Binder variants against a DUF2199 domain-containing protein

The target was a DUF2199 domain-containing protein from a viral metagenome, and the sequence used may be only one domain of it. The binder was a minibinder of 83 residues.

Target sequence: MKTCSKCGHQFFECTADTFDSVNFTVTIYDDGSINSEESGKEYVGETEWHGNVICWECGVNFDLETWEEIARGEEISPYTVLLLYPDYIADEFGKETYLAHVMAANSAQAIEKAQQAVLLANPDWDDVDPEDFHVLLTVRGHLSDLTPDRR

Starting binder sequence: MRFERHGGTPVFDPEPDDAPVLARFLRAVRTMARGADPDGIDYAEIRRIRADFEAEAIALGFDPEIRRAFAENFERVLRLVSR

The predicted pose of the binder on its target:
Amino acid sequence: MKTCSKCGHQFFECTADTFDSVNFTVTIYDDGSINSEESGKEYVGETEWHGNVICWECGVNFDLETWEEIARGEEISPYTVLLLYPDYIADEFGKETYLAHVMAANSAQAIEKAQQAVLLANPDWDDVDPEDFHVLLTVRGHLSDLTPDRR
Amino acid sequence: MRFERHGGTPVFDPEPDDAPVLARFLRAVRTMARGADPDGIDYAEIRRIRADFEAEAIALGFDPEIRRAFAENFERVLRLVSR
């Protein structure tokens, strides 16, 4: 099993591109607004890895193929972010929170990533602005006593 | 323990020994936020959670400025969940 040569951690962050073919049924209104509804989806591509992995604990980059430490331009760190649902989500689904573990270059990016993560975890939500999720607390580090939310 | 602010929200940077108390604080904030109904907020429980955290922060030697930042953030959270 591969581990981080700096801190011994066994988990890494990796980025990949994937592709889906998506069909939509659309209604176009006289004011130019569009209502769309997904009517079909098919995975049509291969996952394309970006070629580096980032230690989840310390942020060191490794080349995916060679496992050699590489320099990347931006230093990243682990963050824990707790979000609160905005009122319009809470009115429909109940008042809830979302706890995220993210890797980010700074706290602003960490918050943005956490807000995106809650939407990715709830793909059925429509017309939801990630910026409407309130930040309750942000902490540097992945707090090991806290399990990040999946939904 | 250190902190900074992002858009008025504090961001905490704990030492390794501070992490367990932050996890407990965060868990308490989650519990308060999840169960919040504007008409059903248990303010006595909220005061107790806040007092327990303050006592532990003092015991761990957190600077008064850091303890104030936690208190301010707790008040902000309370206002958010009271809507």

The site on the target combined three kinds of surface. Its floor was a set of strands rich in greasy side chains, among them Leu82, Leu84, Leu99, Leu136, Leu137 and Val139. To one side lay a short helical patch with Ser107, Ala108 and Ile111. Around the rim ran loops carrying many charges: Asp87, Glu92, Lys95 and Glu96 in one stretch, Asp145 and Asp149 in another. Every structure and every outcome given here was computed by a prediction model, and none has been tested at the bench.

The starting binder met this site with two strands and two helices. In its strands, Glu4 hydrogen-bonded to the target's Ser107, Val11 sat against the target's Ser107 and Thr138, Phe12 covered the target's Leu137 and paired backbone to backbone with its Thr138 and Arg140, and Asp13 formed a salt bridge with the target's Arg140. The first helix laid Leu26 and Val29 over the leucine floor, with Arg27 and Arg30 reaching the rim. The last helix used Asn73 and Arg76 to hydrogen-bond to the target's backbone. This design was the first parent.

The first variant carried I49L, A51I, N73Q and R76A. Following these substitutions, the target was predicted to be bound about as well as by the parent, which was kept. Positions 49 and 51, on the middle helix, touched nothing on the target before or after. Gln73 kept the hydrogen bond that Asn73 had made to the backbone of the target's Leu136. Ala76 lost Arg76's hydrogen bonds to the backbone of Val135 and Leu136, since its side chain has no polar group to make them. Glu4 also let go of Ser107. Within this combination, those losses appeared tolerable.

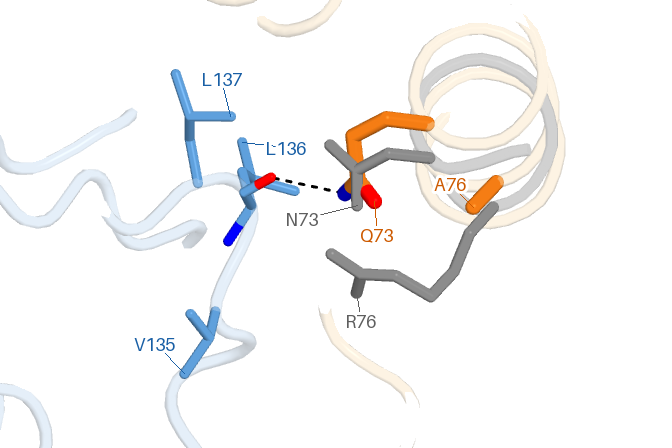
Close-up of N73Q and R76A near the target's Val135, Leu136 and Leu137, with the old side chain in gray, the new one in orange and the target's residues in blue. Dashes in these pictures mark polar contacts in a single prediction; the discussion ignores those that don't recur across predictions.

The next variant carried V11N alone. The outcome was a predicted destabilization of the complex, and a large one, so the parent stayed. Val11 had sat on the second strand against the target's Ser107 and Thr138. With Asn11 the model could not settle on a reliable placement, so no new contacts could be read. A likely reason is that a polar amide is a poor substitute for valine's greasy packing.

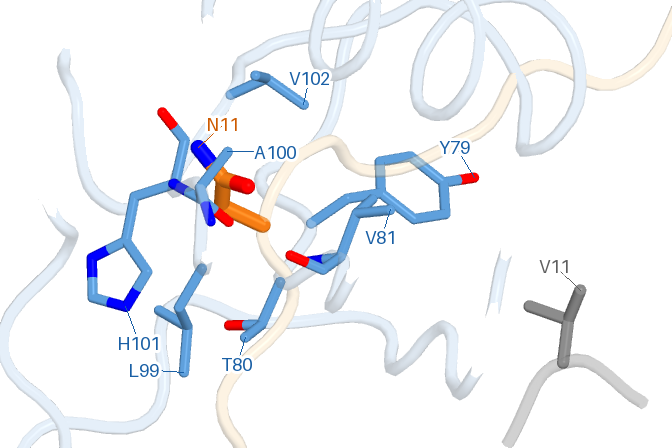
Close-up of V11N, the variant laid onto the earlier design's pose, with target residues including Thr80, Leu99 and His101.

Next came D37R with L60R. With both introduced, the model expected tighter binding than the parent's, and this pair became the new parent. Asp37, in the loop after the first helix, had made no lasting contact; Arg37 formed salt bridges with the target's Asp91 and Glu96. Position 60 stayed clear of the target throughout. Opposite charge facing an acidic loop probably helped, though the two substitutions were not separated. Some contacts were given up: Arg27 lost its hydrogen bond to the backbone of Asp145, and Arg30 its salt bridge with Asp149.

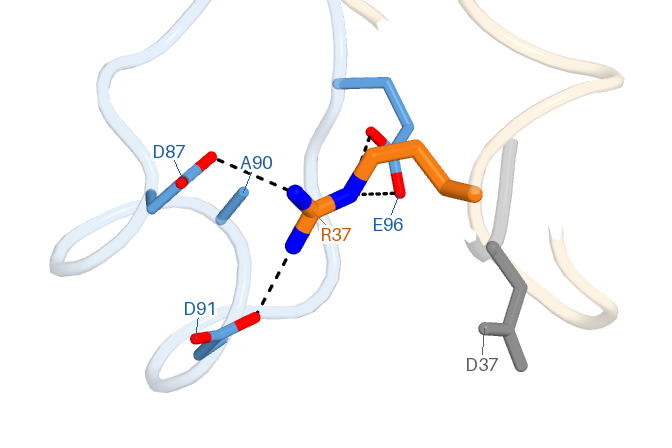
Close-up of D37R beside the target's Asp87, Ala90, Asp91 and Glu96.

The following variant combined H6E, D13T, R37Q and N73D. Predicted affinity for the target was maintained, and the parent was not replaced. Glu6 exchanged His6's packing on the target's Ala108 and Ile111 for a hydrogen bond to Ser107. Thr13 still lay against Arg140 but, being uncharged, lost the salt bridge. Gln37 made only slight contact with Glu96, and Asp73 lost the hydrogen bond to Leu136's backbone. Meanwhile the binder's Arg30 gained a hydrogen bond to Thr97 and a salt bridge with Asp149, which may have offset part of the loss.

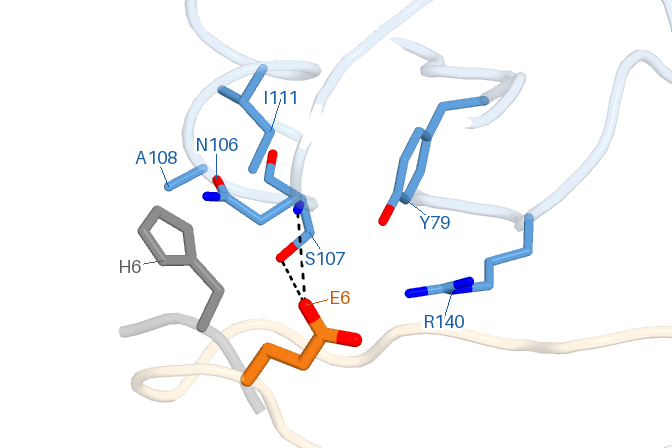
Close-up of H6E near the target's Ser107, Ala108 and Ile111.

A further variant carried V11L, R34Y, N73Y and R83Y. With the parent as reference, predicted affinity decreased greatly, and the parent was retained. The whole binder shifted in its modelled pose. Leu11 lost the contacts Val11 had made with the target's Ser107 and Thr138, Tyr34 gave up Arg34's hydrogen bond to Thr97, and Tyr73 packed against Leu136 instead of hydrogen-bonding to its backbone. Four changes at once left no single culprit, but the added bulk may have been hard to fit in the old pose.

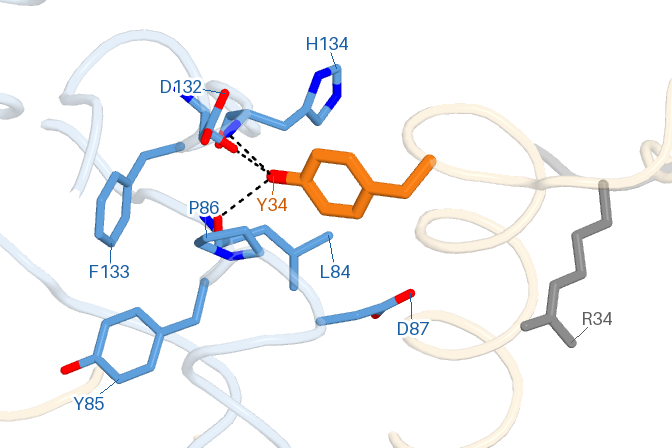
Close-up of R34Y, the old binder laid onto the new pose, with target residues including Leu84, Asp87 and His134.

The variant with D13T and L80M followed. Per the model, the pair probably lowered affinity for the target, and the parent remained in place. Thr13 again kept its packing on the target's Arg140 without the salt bridge, and Met80, on the last helix, still covered His134 as Leu80 had. Val11 lost its contact with Ser107, while Arg30 regained partners at Thr97 and Asp149. D13T had been tolerated in other company, so the contacts do not settle which substitution was to blame.

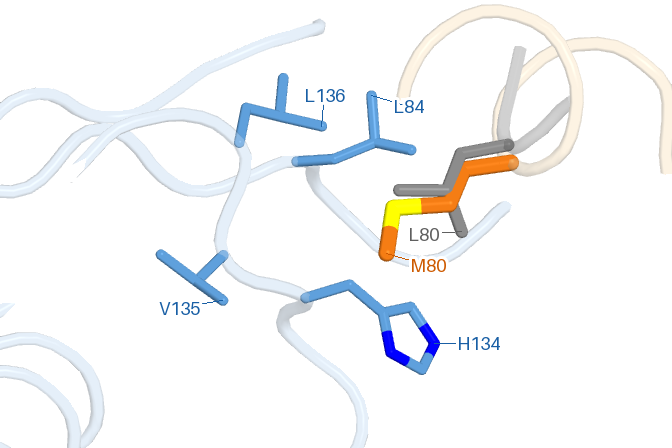
Close-up of L80M near the target's Leu84, His134, Val135 and Leu136.

R37E was then tried alone. Following it, the target was predicted to be bound about as well as by the parent, which was kept. Glu37 gave up Arg37's salt bridges with Asp91 and Glu96, and instead hydrogen-bonded to the backbone of the target's Lys95 and packed against that residue. The negative side chain probably found compensation at Lys95. The result also suggested that Arg37's salt bridges were not essential.

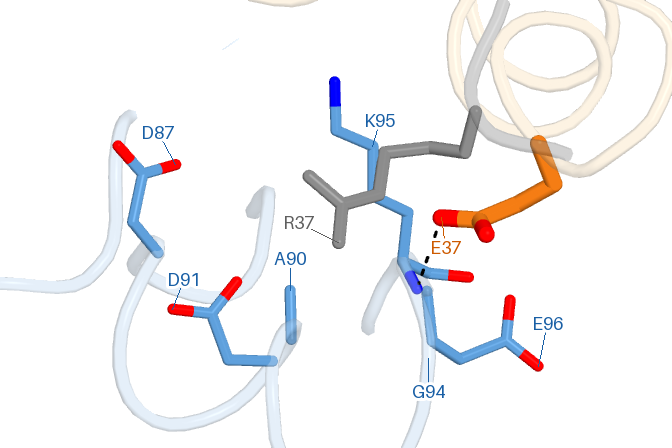
Close-up of R37E near the target's Asp91, Lys95 and Glu96.

V29L was also made alone. The outcome left the modelled complex about as stable as before, and the parent stood. On the first helix, Val29 had rested on the target's Leu82 and Leu136; Leu29 turned to Leu137 instead. One greasy side chain had replaced another on a greasy floor, which plausibly explains the small effect. The binder's Arg27 also gained a salt bridge with Asp145.

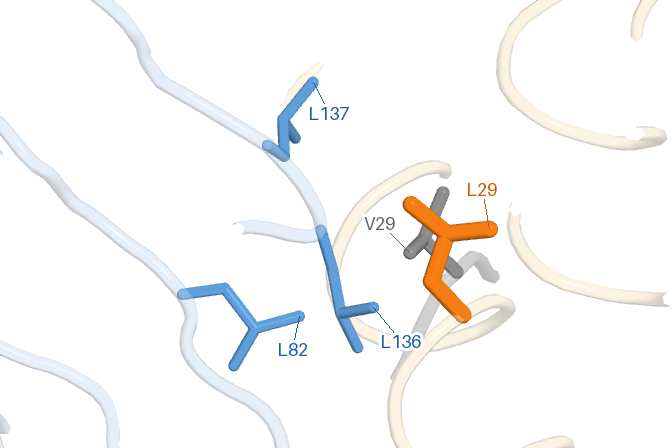
Close-up of V29L over the target's Leu82, Leu136 and Leu137.

Next was R27T, again a single substitution. With it introduced, the model expected tighter binding, and it became the new parent. Arg27 had only lain against the target's Leu146. Thr27, much smaller, kept that packing and added hydrogen bonds to Asp145 and to the backbone of Leu146. Nearby, Arg30 gained a hydrogen bond to Thr97 and a salt bridge with Asp145. A short polar side chain probably suited this crowded edge better, perhaps also leaving Arg30 free to reach the acid.

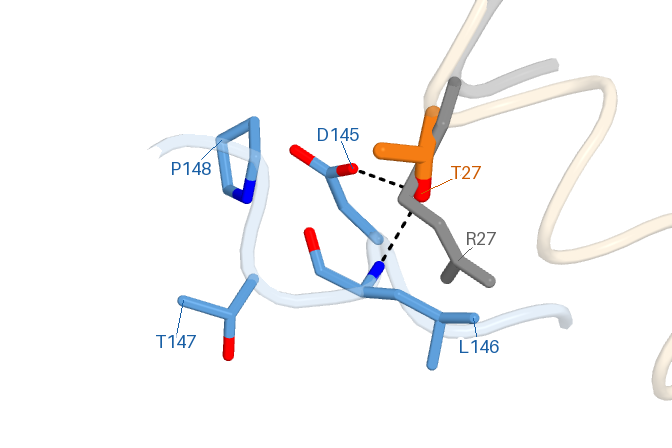
Close-up of R27T near the target's Asp145, Leu146, Thr147 and Pro148.

The variant with F12L and P14W came after. Predicted affinity for the target worsened by a large margin, and the parent was retained. Leu12 kept Phe12's packing on the target's Leu137 and Val139 and its backbone pairing. Trp14 reached further than Pro14, covering Val139, Arg140 and Gly141 and hydrogen-bonding to Arg140's backbone. The listed contacts therefore grew, and they do not explain the loss.

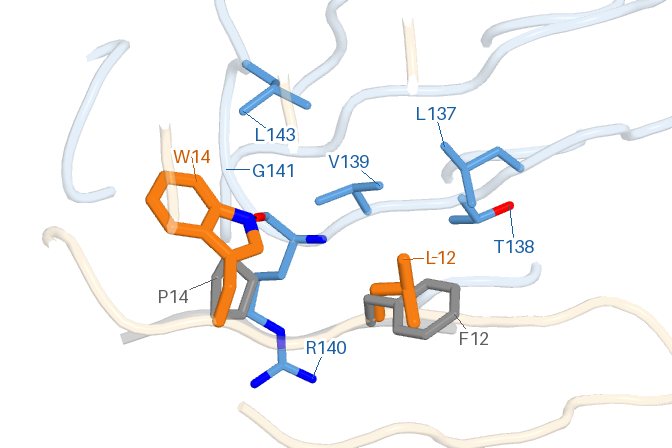
Close-up of F12L and P14W near the target's Leu137, Val139, Arg140 and Gly141.

Another variant joined E4P, F12Y, D13N and R37K. With the parent as reference, predicted affinity fell sharply, and the parent was unchanged. Pro4 lost Glu4's hydrogen bond to the target's Ser107, and Asn13, without a charge, lost the salt bridge with Arg140. Tyr12 held all of Phe12's contacts, and Lys37 made no lasting one. Two polar links gone together may have contributed, but each had been lost in earlier variants without clear harm, so the cause stayed open.

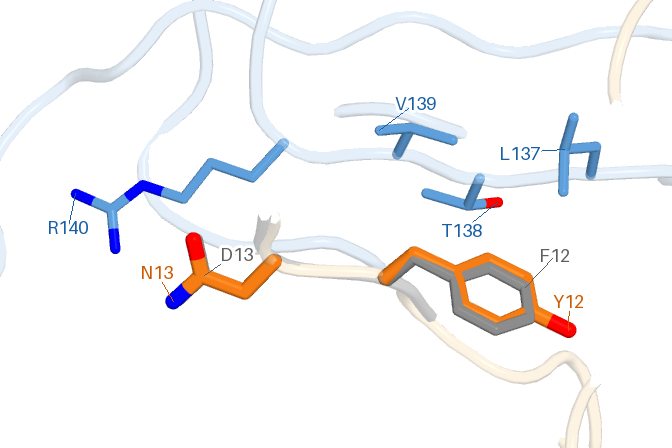
Close-up of F12Y and D13N near the target's Leu137, Thr138, Val139 and Arg140.

V81L was tested alone. Per the model, it probably did not alter affinity for the target, and the parent was kept. Leu81, near the end of the last helix, lay against the target's Leu84 just as Val81 had, a like-for-like greasy exchange. Elsewhere Thr27 lost its hydrogen bonds to Asp145 and Leu146, and Arg34 its salt bridge with Glu96. Those bonds therefore seemed helpful at most, and not indispensable.

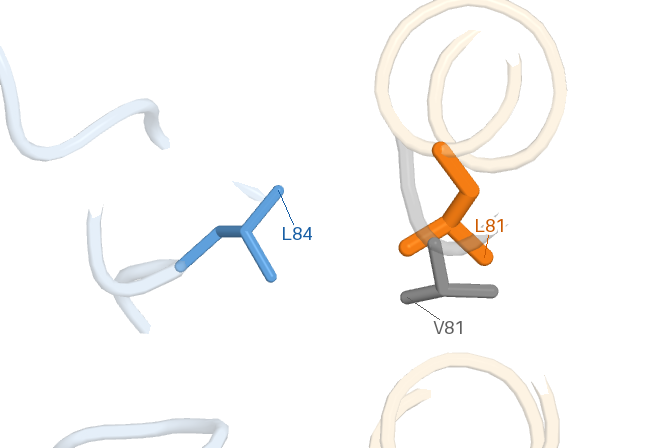
Close-up of V81L against the target's Leu84.

L22M and R76H were then introduced together. Following them, the target was predicted to be bound better than by the parent, and the pair was carried forward. Met22, on the first helix, kept Leu22's packing on the target's Val139 and extended to Leu143, perhaps because methionine is long and flexible. His76 retained a hydrogen bond to Val135's backbone but dropped the one to Leu136. The binder's Ala36 and Pro38 also settled against the target's Lys95, Glu92 and Phe93. The gain belonged to the pair, not to either member.

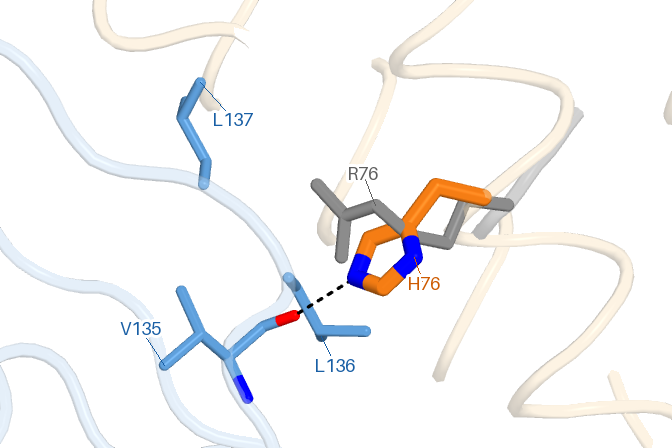
Close-up of R76H near the target's Val135, Leu136 and Leu137.

The next variant held H6L, T9L, A23E and A36Q. The outcome was a predicted stabilization of the complex, and this set became the parent. Leu6 packed on the target's Ser107 and Ala108, where His6 had covered Ala108 and Ile111. Leu9 made slight contact with Val135. Glu23 replaced Ala23's contact at Leu146 with packing on Leu143 and Ser144 and a hydrogen bond to Ser144's backbone. Gln36 paired backbone to backbone with Lys95, as did the neighbouring Gly35. The added polar contacts at the rim may have helped, but the four substitutions were never separated.

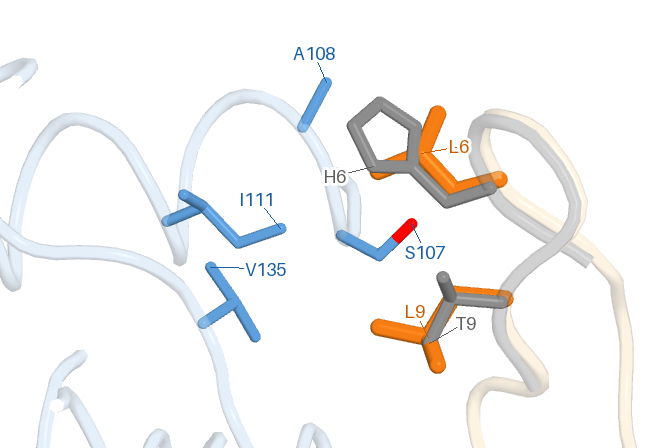
Close-up of H6L and T9L near the target's Ser107, Ala108, Ile111 and Val135.

F25Y and R30D made up the following variant. With both introduced, the model expected steady binding, and the parent held. Tyr25 stayed against the target's Leu137, keeping the aromatic ring there. Asp30 still touched Leu82 and hydrogen-bonded to Thr97, but lost the salt bridge with Asp145, as its like charge would require. That bridge, too, looked dispensable in this setting.

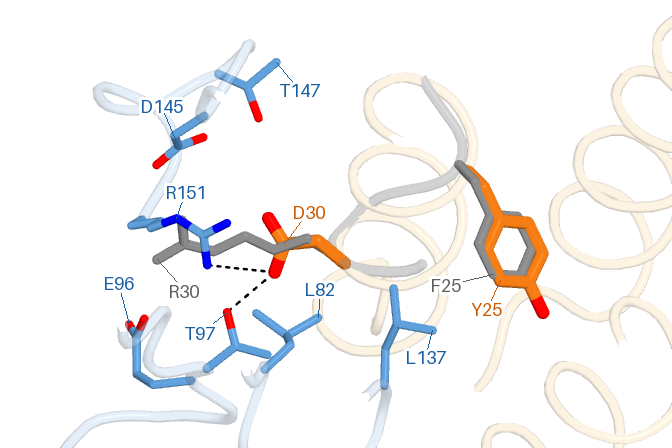
Close-up of R30D and F25Y near the target's Leu82, Thr97, Leu137 and Asp145.

L6Y and F12Y came next. Predicted affinity for the target was maintained, and the parent was not replaced. Tyr6 moved from Ser107 to Ile111 while keeping Ala108. Tyr12 preserved Phe12's packing on Leu137 and Val139 and its backbone pairing with Thr138 and Arg140. Both new side chains are aromatic and partly greasy, which probably let them serve on these surfaces.

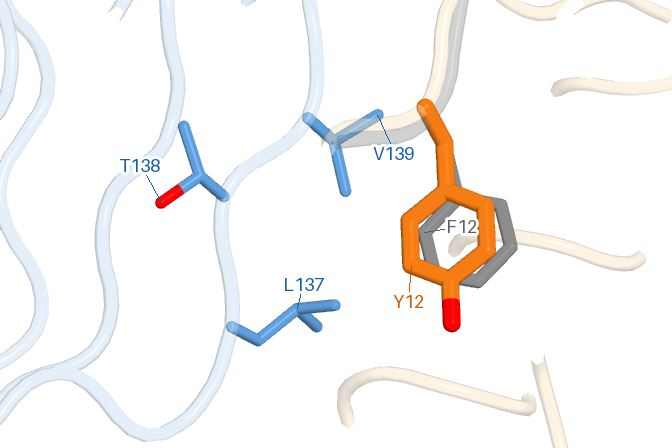
Close-up of F12Y near the target's Leu137, Thr138 and Val139.

The variant after that carried L6Q, A19E, V81A and R83A. With the parent as reference, predicted affinity was about the same, and the parent stayed. Gln6 hydrogen-bonded to the target's Ser107 and still packed on Ala108. Glu19 lost a faint contact with Leu143, and Ala81 kept a faint one with Lys95. Ala83 kept the hydrogen bond to Lys95, understandably, because the binder's backbone made it and not the arginine side chain.

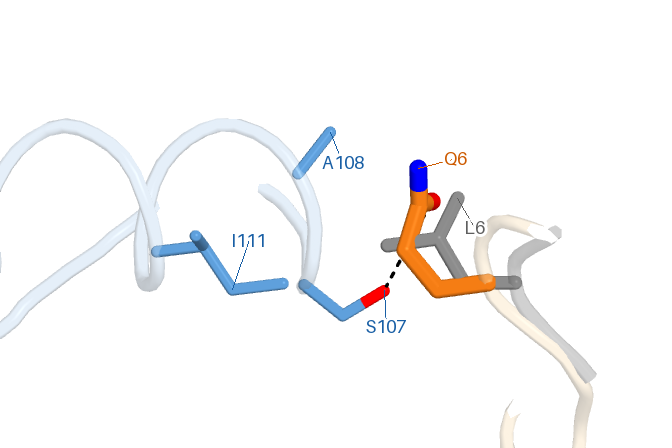
Close-up of L6Q near the target's Ser107, Ala108 and Ile111.

L6H and R37W were paired next. Per the model, they probably did not alter affinity for the target, and the parent was kept. His6 returned to the target's Ala108 and Ile111. Trp37 lost Arg37's packing on Phe93 and its hydrogen bond to Glu92's backbone, and the backbone pairing of Gly35 and Gln36 with Lys95 went too. Arg83 gained a salt bridge with Asp87, possibly a partial repayment.

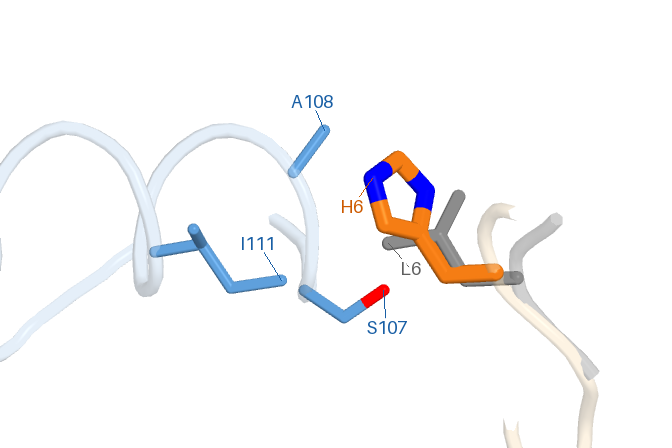
Close-up of L6H near the target's Ser107, Ala108 and Ile111.

A19L was made alone. Following it, the target was predicted to be bound about as well as by the parent, which again stood. Leu19, at the start of the first helix, made the same light contact with the target's Leu143 as Ala19 had, while Met22 gained packing there. The larger greasy side chain probably found little extra surface to cover.

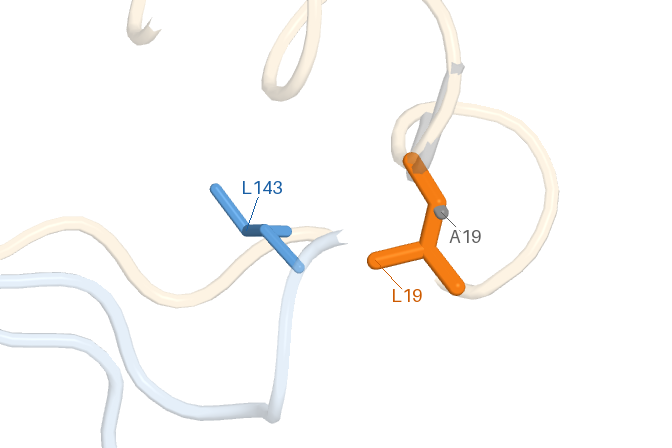
Close-up of A19L near the target's Leu143.

This closed the series. The best design overall was the parent carrying D37R, L60R, R27T, L22M, R76H, H6L, T9L, A23E and A36Q, predicted to bind far better than the starting binder.

Final binder sequence: MRFERLGGLPVFDPEPDDAPVMERFLTAVRTMARGQRPDGIDYAEIRRIRADFEAEAIARGFDPEIRRAFAENFEHVLRLVSR

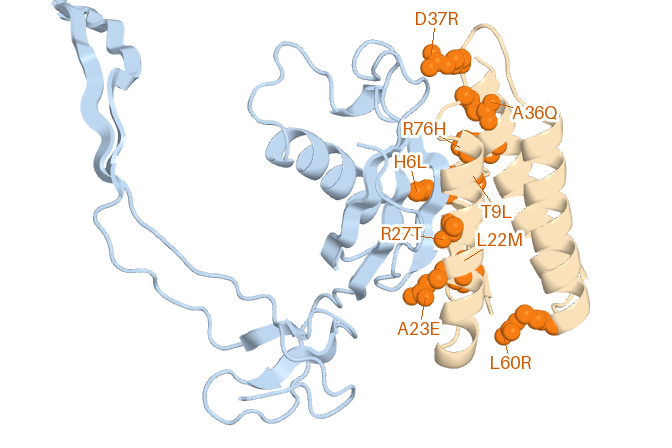
The whole final complex, target in pale blue and binder in pale orange, with the side chains that differ from the start shown as orange spheres.

Taken together, the predictions favored a binder that kept a greasy core on the target's strands and fitted its rim with polar groups. Position 11 looked the most demanding: valine was favored against Ser107 and Thr138, asparagine alone was very costly, and leucine appeared in a variant that also failed badly. Position 12 favored an aromatic ring over Leu137 and Val139, with tyrosine apparently able to stand in for phenylalanine. Leu26 and Val29 filled the leucine floor, and leucine served equally at 29. At position 27, a small threonine beside Asp145 and Leu146 was the clearest single gain.

Other preferences were less certain. Met22, Glu23, Gln36 and His76 came with gains, but always in company. Arginine at 37 suited the acidic loop, yet glutamate alone did as well, and position 6 accepted leucine, tyrosine, glutamine or histidine. Asp13 was the cautious choice opposite Arg140, since its replacements ranged from neutral to very poor, always in combination. The predictions advised most strongly against a polar side chain at 11, and more tentatively against tryptophan at 14, proline at 4 and clusters of bulky tyrosines at 34, 73 and 83.